Side-chain replacements in a minibinder against a Chloroflexota macroglobulin domain protein

The target is a macroglobulin domain-containing protein from a Chloroflexota bacterium. Its sequence, possibly a single domain of that protein, is: MGVHLVPVNVQPGQPYWKLVEARWNDEREAQGKHHIYVKVLDENGNPLSGQRVVFAWANGQDVKTTREARPSEYPVAFPMYAVLGSYSVYIEGLPSDKIMGLGLGDIERPNYTIHTCFYLTFQKMVK

The site spans strands and neighbouring loops, with aromatic side chains set among polar ones. The starting design is a 63-residue minibinder that meets it with two helices: SNEEIEEQMDILDDIMQKILKVIEILKEGEEEGVEGLAEIIEILEEIVSYLQNAYVELDRLLQ

This is the structural model for those sequences.
């Protein structure tokens, strides 16, 4: 699977966004959804609104801003139309971990019509 | 209106899904030994990528 983490390098005391959860739902679990879902937390695990989530692919990018949300909610959703290898996600504003290579399909069955989902949680950390 | 923009986004989604189905049919042809399909697939993948850009621009118009 081409999905991989590019961890950010920061100095002690420097705040940054750390990817603390990356979960994938296969076709059965996704029930027709084909999205990357994202939430962003403060240092204490409380949801943060107003955070700019960047989704990037070969010919474009989109920035979606988190709304007020409960801790279990993913307030940002981005639909995928390209296969594994296509999308990257990171948080704007501070140095951020980046997850790369997201996309549609399953390693065992690469297919543009297989709908799967990703669930990502970024959390503010101080090294 | 937001309803009209959302309808346009639904149309773009439908178009992209149909193109993705065509890509899968062409990939089946490659597995069966049909030559020349890789270039067509690359073109269709690029078209979908640009359609997603349009989808994003419509989404940005929603308030």
């Amino acid at each position: 699977m081409g999905v991989h983490l590019v961890p950010v390098n920061v100095q002690p005391g420097q705040p940054y966004w750390k990817l603390v959860e990356a979960r994938w739902n296969d076709e059965r679990e996704a029930q027709g959804k084909h999205h990357i879902y994202v939430k962003v937390l403060d240092e204490n695990g409380n949801p943060l609104s107003g955070q700019r989530v960047v989704f990037a692919w070969a010919n474009g990018q989109d920035v979606k801003t988190t709304r007020e949300a409960r801790p279990s909610e993913y307030p940002v959703a981005f639909p995928m139309y390209a296969v594994l290898g296509s999308y990257s996600v990171y948080i704007e504003g501070l140095p951020s971990d980046k997850i790369m290579g997201l996309g549609l399909g399953d390693i065992e069955r690469p297919n543009y019509t297989i709908h799967t989902c990703f669930y990502l949680t970024f959390q503010k950390m101080v090294k | 209106s937001n309803e009209e923009i959302e309808e346009q986004m639904d149309i773009l989604d439908d178009i992209m899904q149909k193109i993705l189905k065509v890509i899968e049919i062409l990939k089946e042809g490659e597995e069966e030994g049909v030559e020349g399909l890789a270039e067509i697939i690359e073109i269709l993948e690029e078209i979908v990528s640009y359609l997603q850009n349009a989808y994003v621009e419509l989404d940005r118009l929603l308030q």

Every structure and effect described here comes from computer prediction, not measurement.

At the outset, helix 1 of the binder lies against the target loops carrying Y81 and Y112. Helix 2 also reaches both tyrosines and continues over the target's strand residues W57, D62, K64 and P79. Each step is compared with the working design, meaning the best design up to that point.

The first step, D13Q in helix 1, is predicted to bind far worse. The aspartate rests against target Y81 and hydrogen-bonds to it, whereas the glutamine variant cannot be placed reliably on the target. The added length or the lost charge may be responsible, and D13 stays.

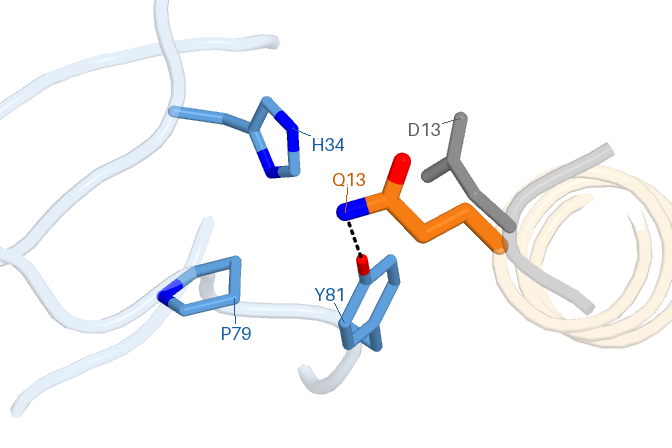
D13Q near target H34, P79 and Y81, with the old side chain gray, the new one orange and target residues blue. Each close-up shows one of several predicted models, with close polar atoms joined by dashes; the description keeps to bonds found in a majority of the models.

L20N, two turns along the same helix, is predicted to be beneficial. Leucine lies against target Y81 and Y112. Asparagine still touches Y112 and forms a hydrogen bond to the Y81 backbone, which suggests that it satisfies a polar group that leucine can only cover. N20 enters the working design.

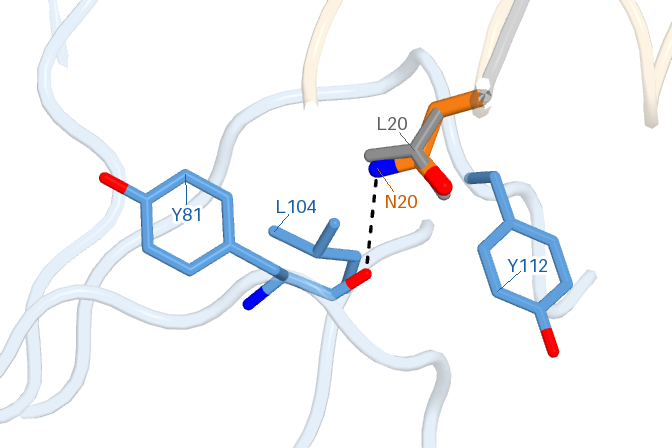
L20N among target Y81, L104 and Y112.

Next comes D13M, which is predicted to be strongly deleterious. Methionine lacks the carboxylate that bonds to target Y81, and no dependable arrangement of the complex emerges, so there are no new contacts to interpret. The replacement is dropped.

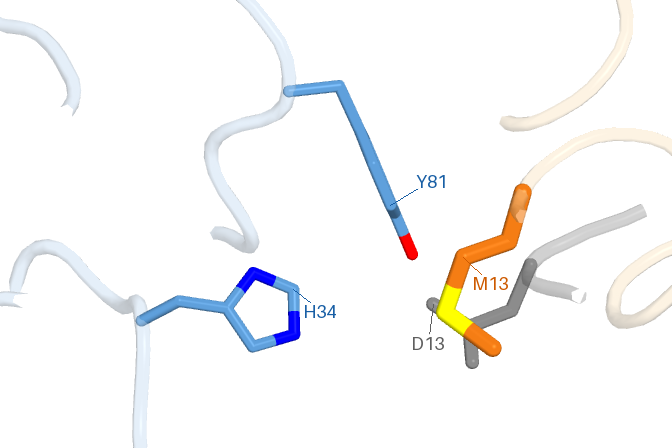
D13M beside target H34 and Y81.

With I23Q in helix 1, the design is predicted to bind better. Both side chains lean on target Y112, but their surroundings adjust. Binder K27 gains a hydrogen bond to the target's P110 backbone, and binder I41 and V48 settle against target Y112 and Y81, respectively. These gains appear to outweigh lost hydrogen bonds to target H115 and N59, perhaps because the flexible glutamine lets the helices fit better around the tyrosines. Q23 is carried forward.

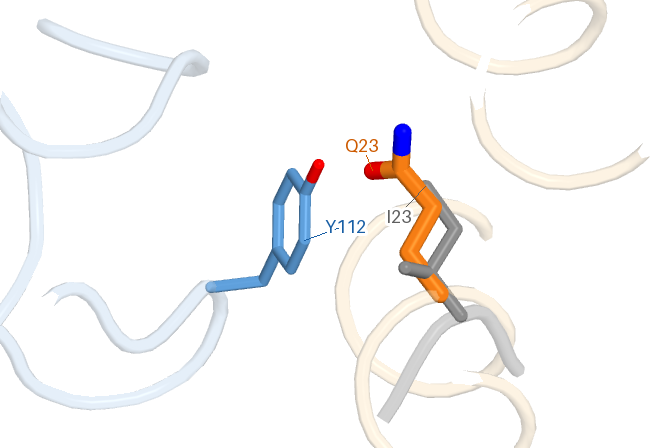
I23Q next to target Y112.

In helix 2, S49Q is predicted to be neutral. The serine's hydrogen bond to target W57 gives way to packing against W57 and N59, and binder R60 picks up a salt bridge to target D62. The exchange seems about even, and the working design keeps serine.

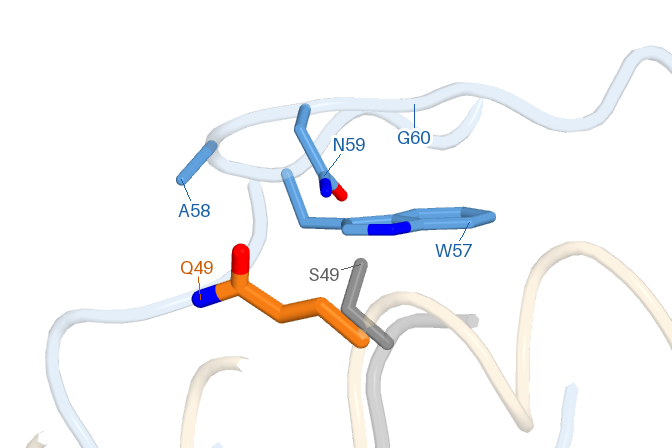
S49Q with target W57, A58, N59 and G60.

The Q23F variant is predicted to bind much worse. Phenylalanine still meets target Y112, but binder I41 and E45 stop packing against that ring, and binder E24 loses its hydrogen bond to target N111. A rigid, bulky side chain probably crowds out the tyrosine's other partners, so glutamine remains.

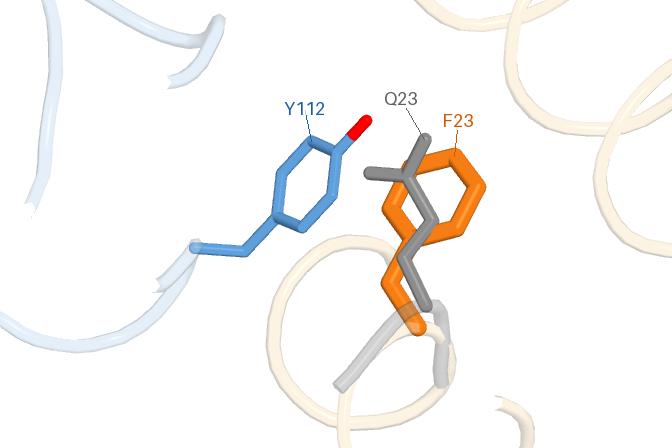
Q23F next to target Y112.

V56Y, late in helix 2, is predicted to be deleterious and is set aside. Valine and tyrosine both sit against target D62, and binder K27 even gains contact with target Y112. The contacts do not explain the decline.

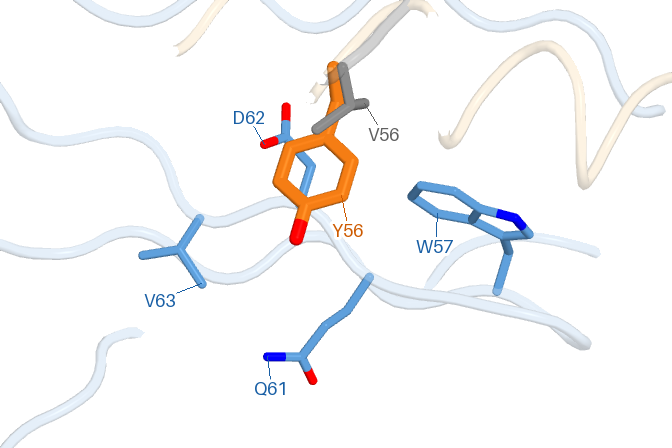
V56Y with target W57, Q61, D62 and V63.

D13M is then tried with Q23 in place, and is predicted to bind far worse. Methionine only grazes target Y81, without the aspartate's hydrogen bond. Binder Q17 moves against Y81, but binder Q52 and Y55 lose their packing on target Y81 and P79. The disturbance reaches helix 2, suggesting that D13, which is retained, helps seat the whole binder.

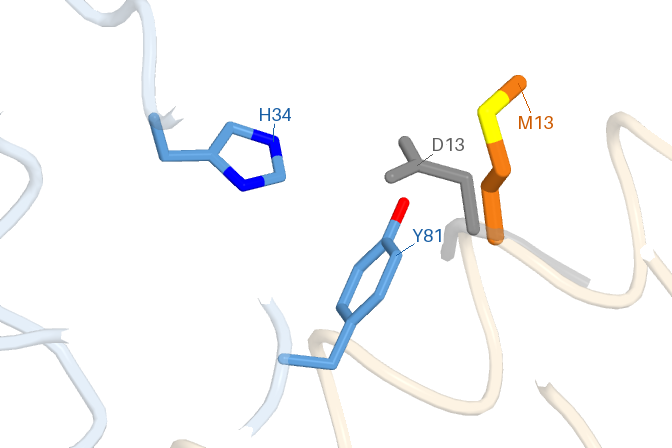
D13M in the design carrying Q23, beside target H34 and Y81.

A step combining D13N, K27L and E46D is predicted to be deleterious. Asparagine preserves the hydrogen bond and packing with target Y81, though it has no charge. Leucine cannot make the lysine's bond to the target's P110 backbone, and either acid at position 46 hardly reaches target N59. New hydrogen bonds from binder S49 apparently do not compensate. The cost cannot be assigned to one replacement, and none is kept.

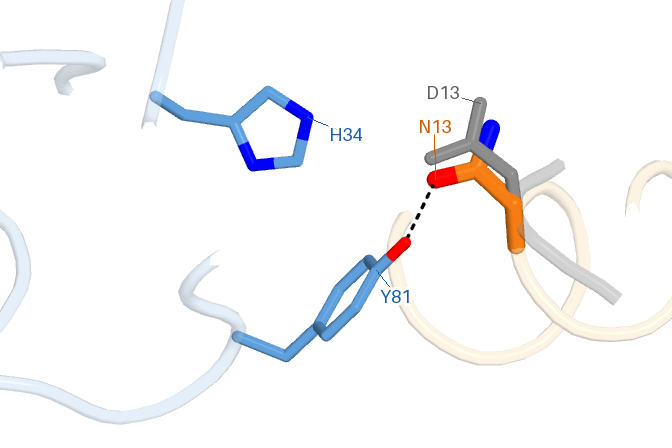
D13N beside target H34 and Y81.

With N20L, E24Q and N53G together, the design is predicted to bind worse. Leucine adds hydrophobic contact with target Y81 and L104 but gives up the bond to the Y81 backbone. Q24 holds the target's Y112 backbone while letting go of N111. Glycine removes a bond to the target's N59 backbone and is also a poor helix former. The lost polar contacts are a plausible shared cause, and the working design is unchanged.

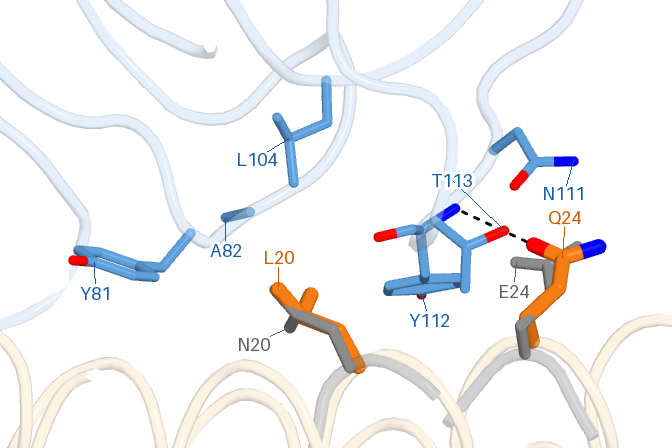
N20L and E24Q with target Y81, L104, N111, Y112 and T113.

R60H, near the end of helix 2, is predicted to be beneficial. In the working design the arginine has no consistent partner, whereas histidine hydrogen-bonds to target D62. A shorter, less mobile side chain may be easier to hold against this strand. H60 is adopted.

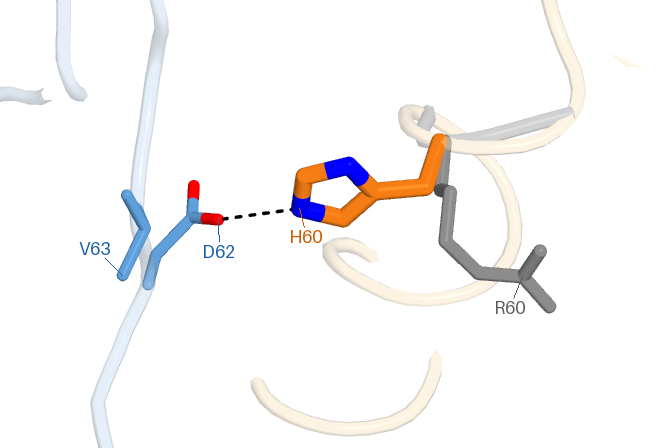
R60H near target D62 and V63.

The combination of M16A, S49P and H60T is predicted to bind worse. Alanine still touches target Y81, but proline and threonine forfeit the hydrogen bonds to target W57 and D62. The binder shifts, and its N20 and Q23 come away from target Y112. Proline may distort helix 2, although its effect is not isolated. All three are discarded.

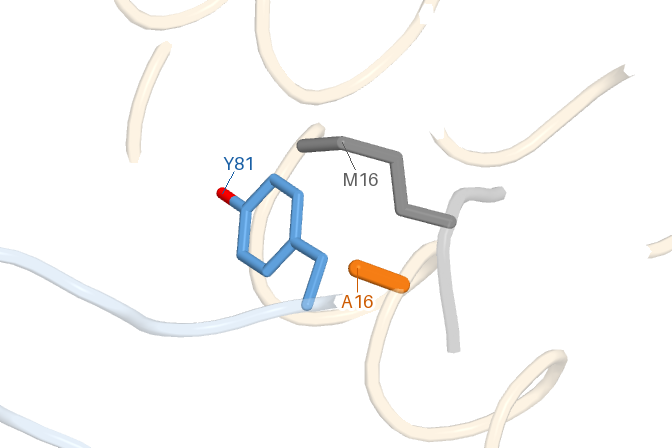
M16A beside target Y81.

Q52E, V56Y and D59A, all in helix 2, are together predicted to be strongly deleterious. Glutamate keeps contact with target Y81 and Y87 but loses W57 and the bond to the P79 backbone, as expected when an amide's hydrogen-bond donor is removed. Y56 now bonds to that backbone and spreads over target W57, F78 and P79, while alanine abolishes the salt bridge to target K64. The extra aromatic contact does not appear to offset these losses, and the set is rejected.

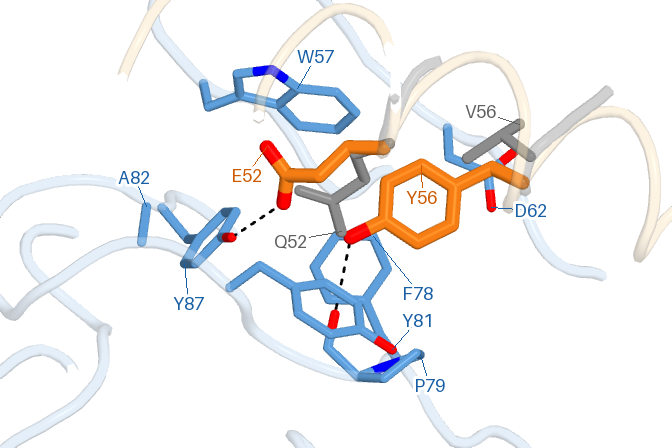
Q52E and V56Y with target W57, D62, F78, P79, Y81 and Y87.

Back in helix 1, Q17H is predicted to bind about equally well. Glutamine only skims target H34, Y81 and H115, while the histidine ring rests on H34 and Y81. Closer contact alone brings no clear gain, so the working design stays as it is.

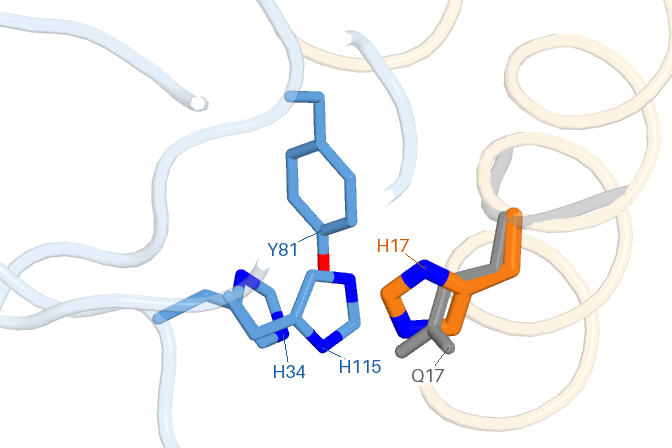
Q17H among target H34, Y81 and H115.

One turn along, K21H is predicted to be neutral and is not taken up. Both residues merely brush target T113, probably too lightly for the exchange to matter.

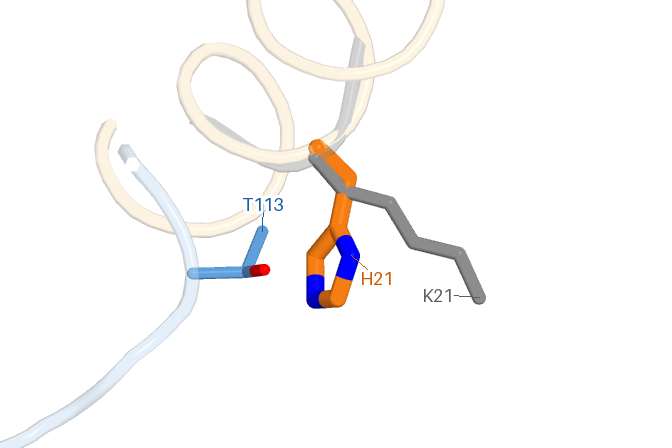
K21H near target T113.

E28D, farther along helix 1, is predicted to leave binding much the same. Neither acid has a lasting contact with the target, and the charge is conserved, which fits the result. Glutamate stays.

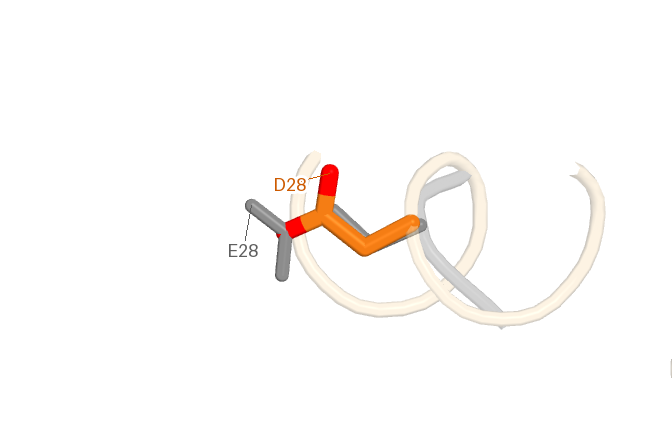
E28D, with no target residue close enough to be drawn.

The next step joins Q17H, E24Q and Y50K, and is predicted to bind better. H17 lies against target H34 and Y81. Q24 keeps the packing on target N111 and T113 and the bond to the Y112 backbone, but drops the bond to N111. Position 50 in helix 2 engages the target neither before nor after, and binder K27 loses its bond to target P110. These contacts do not readily explain the gain, since Q17H alone is predicted to be neutral. The binder's reduced negative charge might contribute. All three pass into the working design as a group.

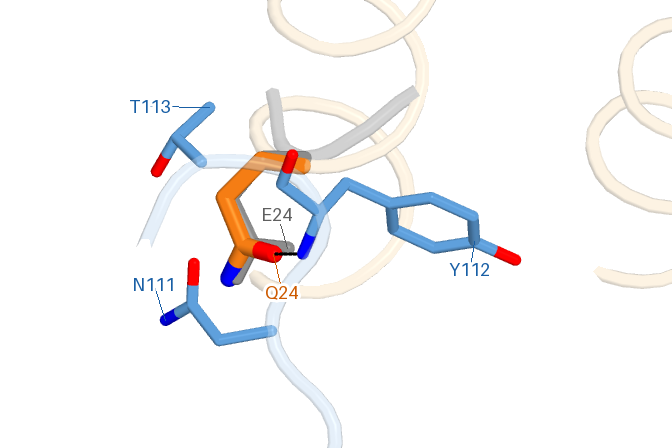
E24Q with target N111, Y112 and T113.

With D13N, N20K and K21F in helix 1, the design is predicted to bind far worse. N13 and K20 preserve the hydrogen bonds to target Y81 and its backbone, and F21 gains packing on target T113, while binder Y55 leaves target P79. Such modest contact changes hardly account for so large a drop. Removing the negative charge at position 13 or placing a positive one between the tyrosines may be costly, but the step cannot separate these effects. None of the three is kept.

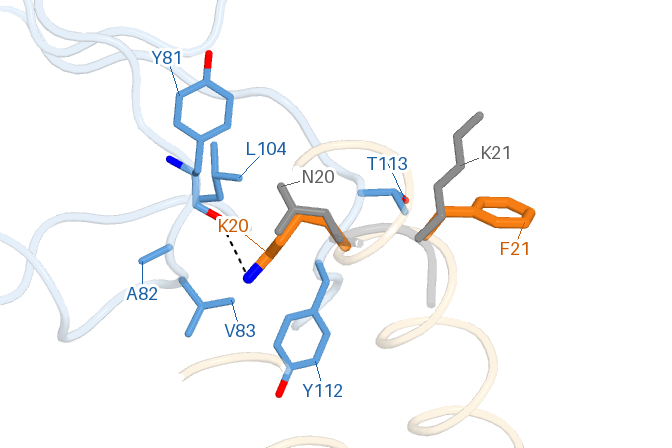
N20K and K21F with target Y81, L104, Y112 and T113.

The best design overall carries Q17H, L20N, I23Q, E24Q, Y50K and R60H, and is predicted to bind far better than the starting design. Its sequence is: SNEEIEEQMDILDDIMHKINKVQQILKEGEEEGVEGLAEIIEILEEIVSKLQNAYVELDHLLQ

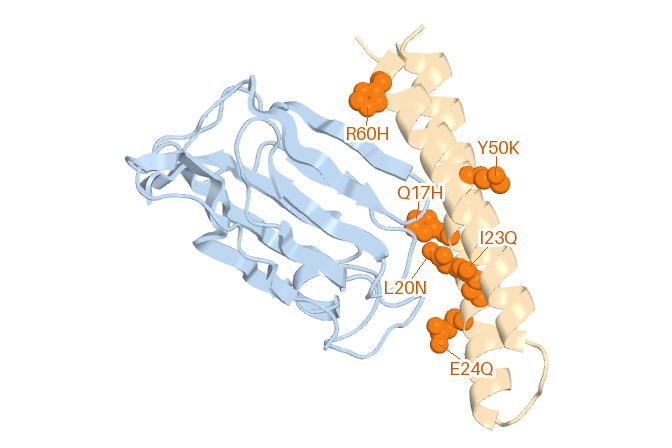
The final complex, with the target pale blue, the binder pale orange and side chains that differ from the start as orange spheres.

The predictions favor a binder that surrounds target Y81 and Y112 while hydrogen-bonding to the nearby backbone. Binder D13, M16, H17, V48 and Q52 gather around Y81, and binder N20, Q23, K27 and E45 around Y112. The clearest preferences in helix 1 are aspartate at 13, a short amide at 20 and a flexible polar glutamine at 23. Glutamate and glutamine at 24 both reach the Y112 backbone, and the gain from H17, Q24 and K50 is supported only in combination.

Along the strands, the predictions favor histidine at binder position 60, facing target D62, and valine over tyrosine at 56. Binder Q52, which links target W57, P79, Y81 and Y87, looks worth preserving, as do binder N53 at the target's N59 backbone and binder D59 opposite target K64, though these are changed only in groups. The predictions argue against glutamine or methionine at 13 and phenylalanine at 23, and less directly against lysine at 20 or proline and glycine within helix 2. At this site, a well-placed polar side chain generally fares better than added hydrophobic bulk.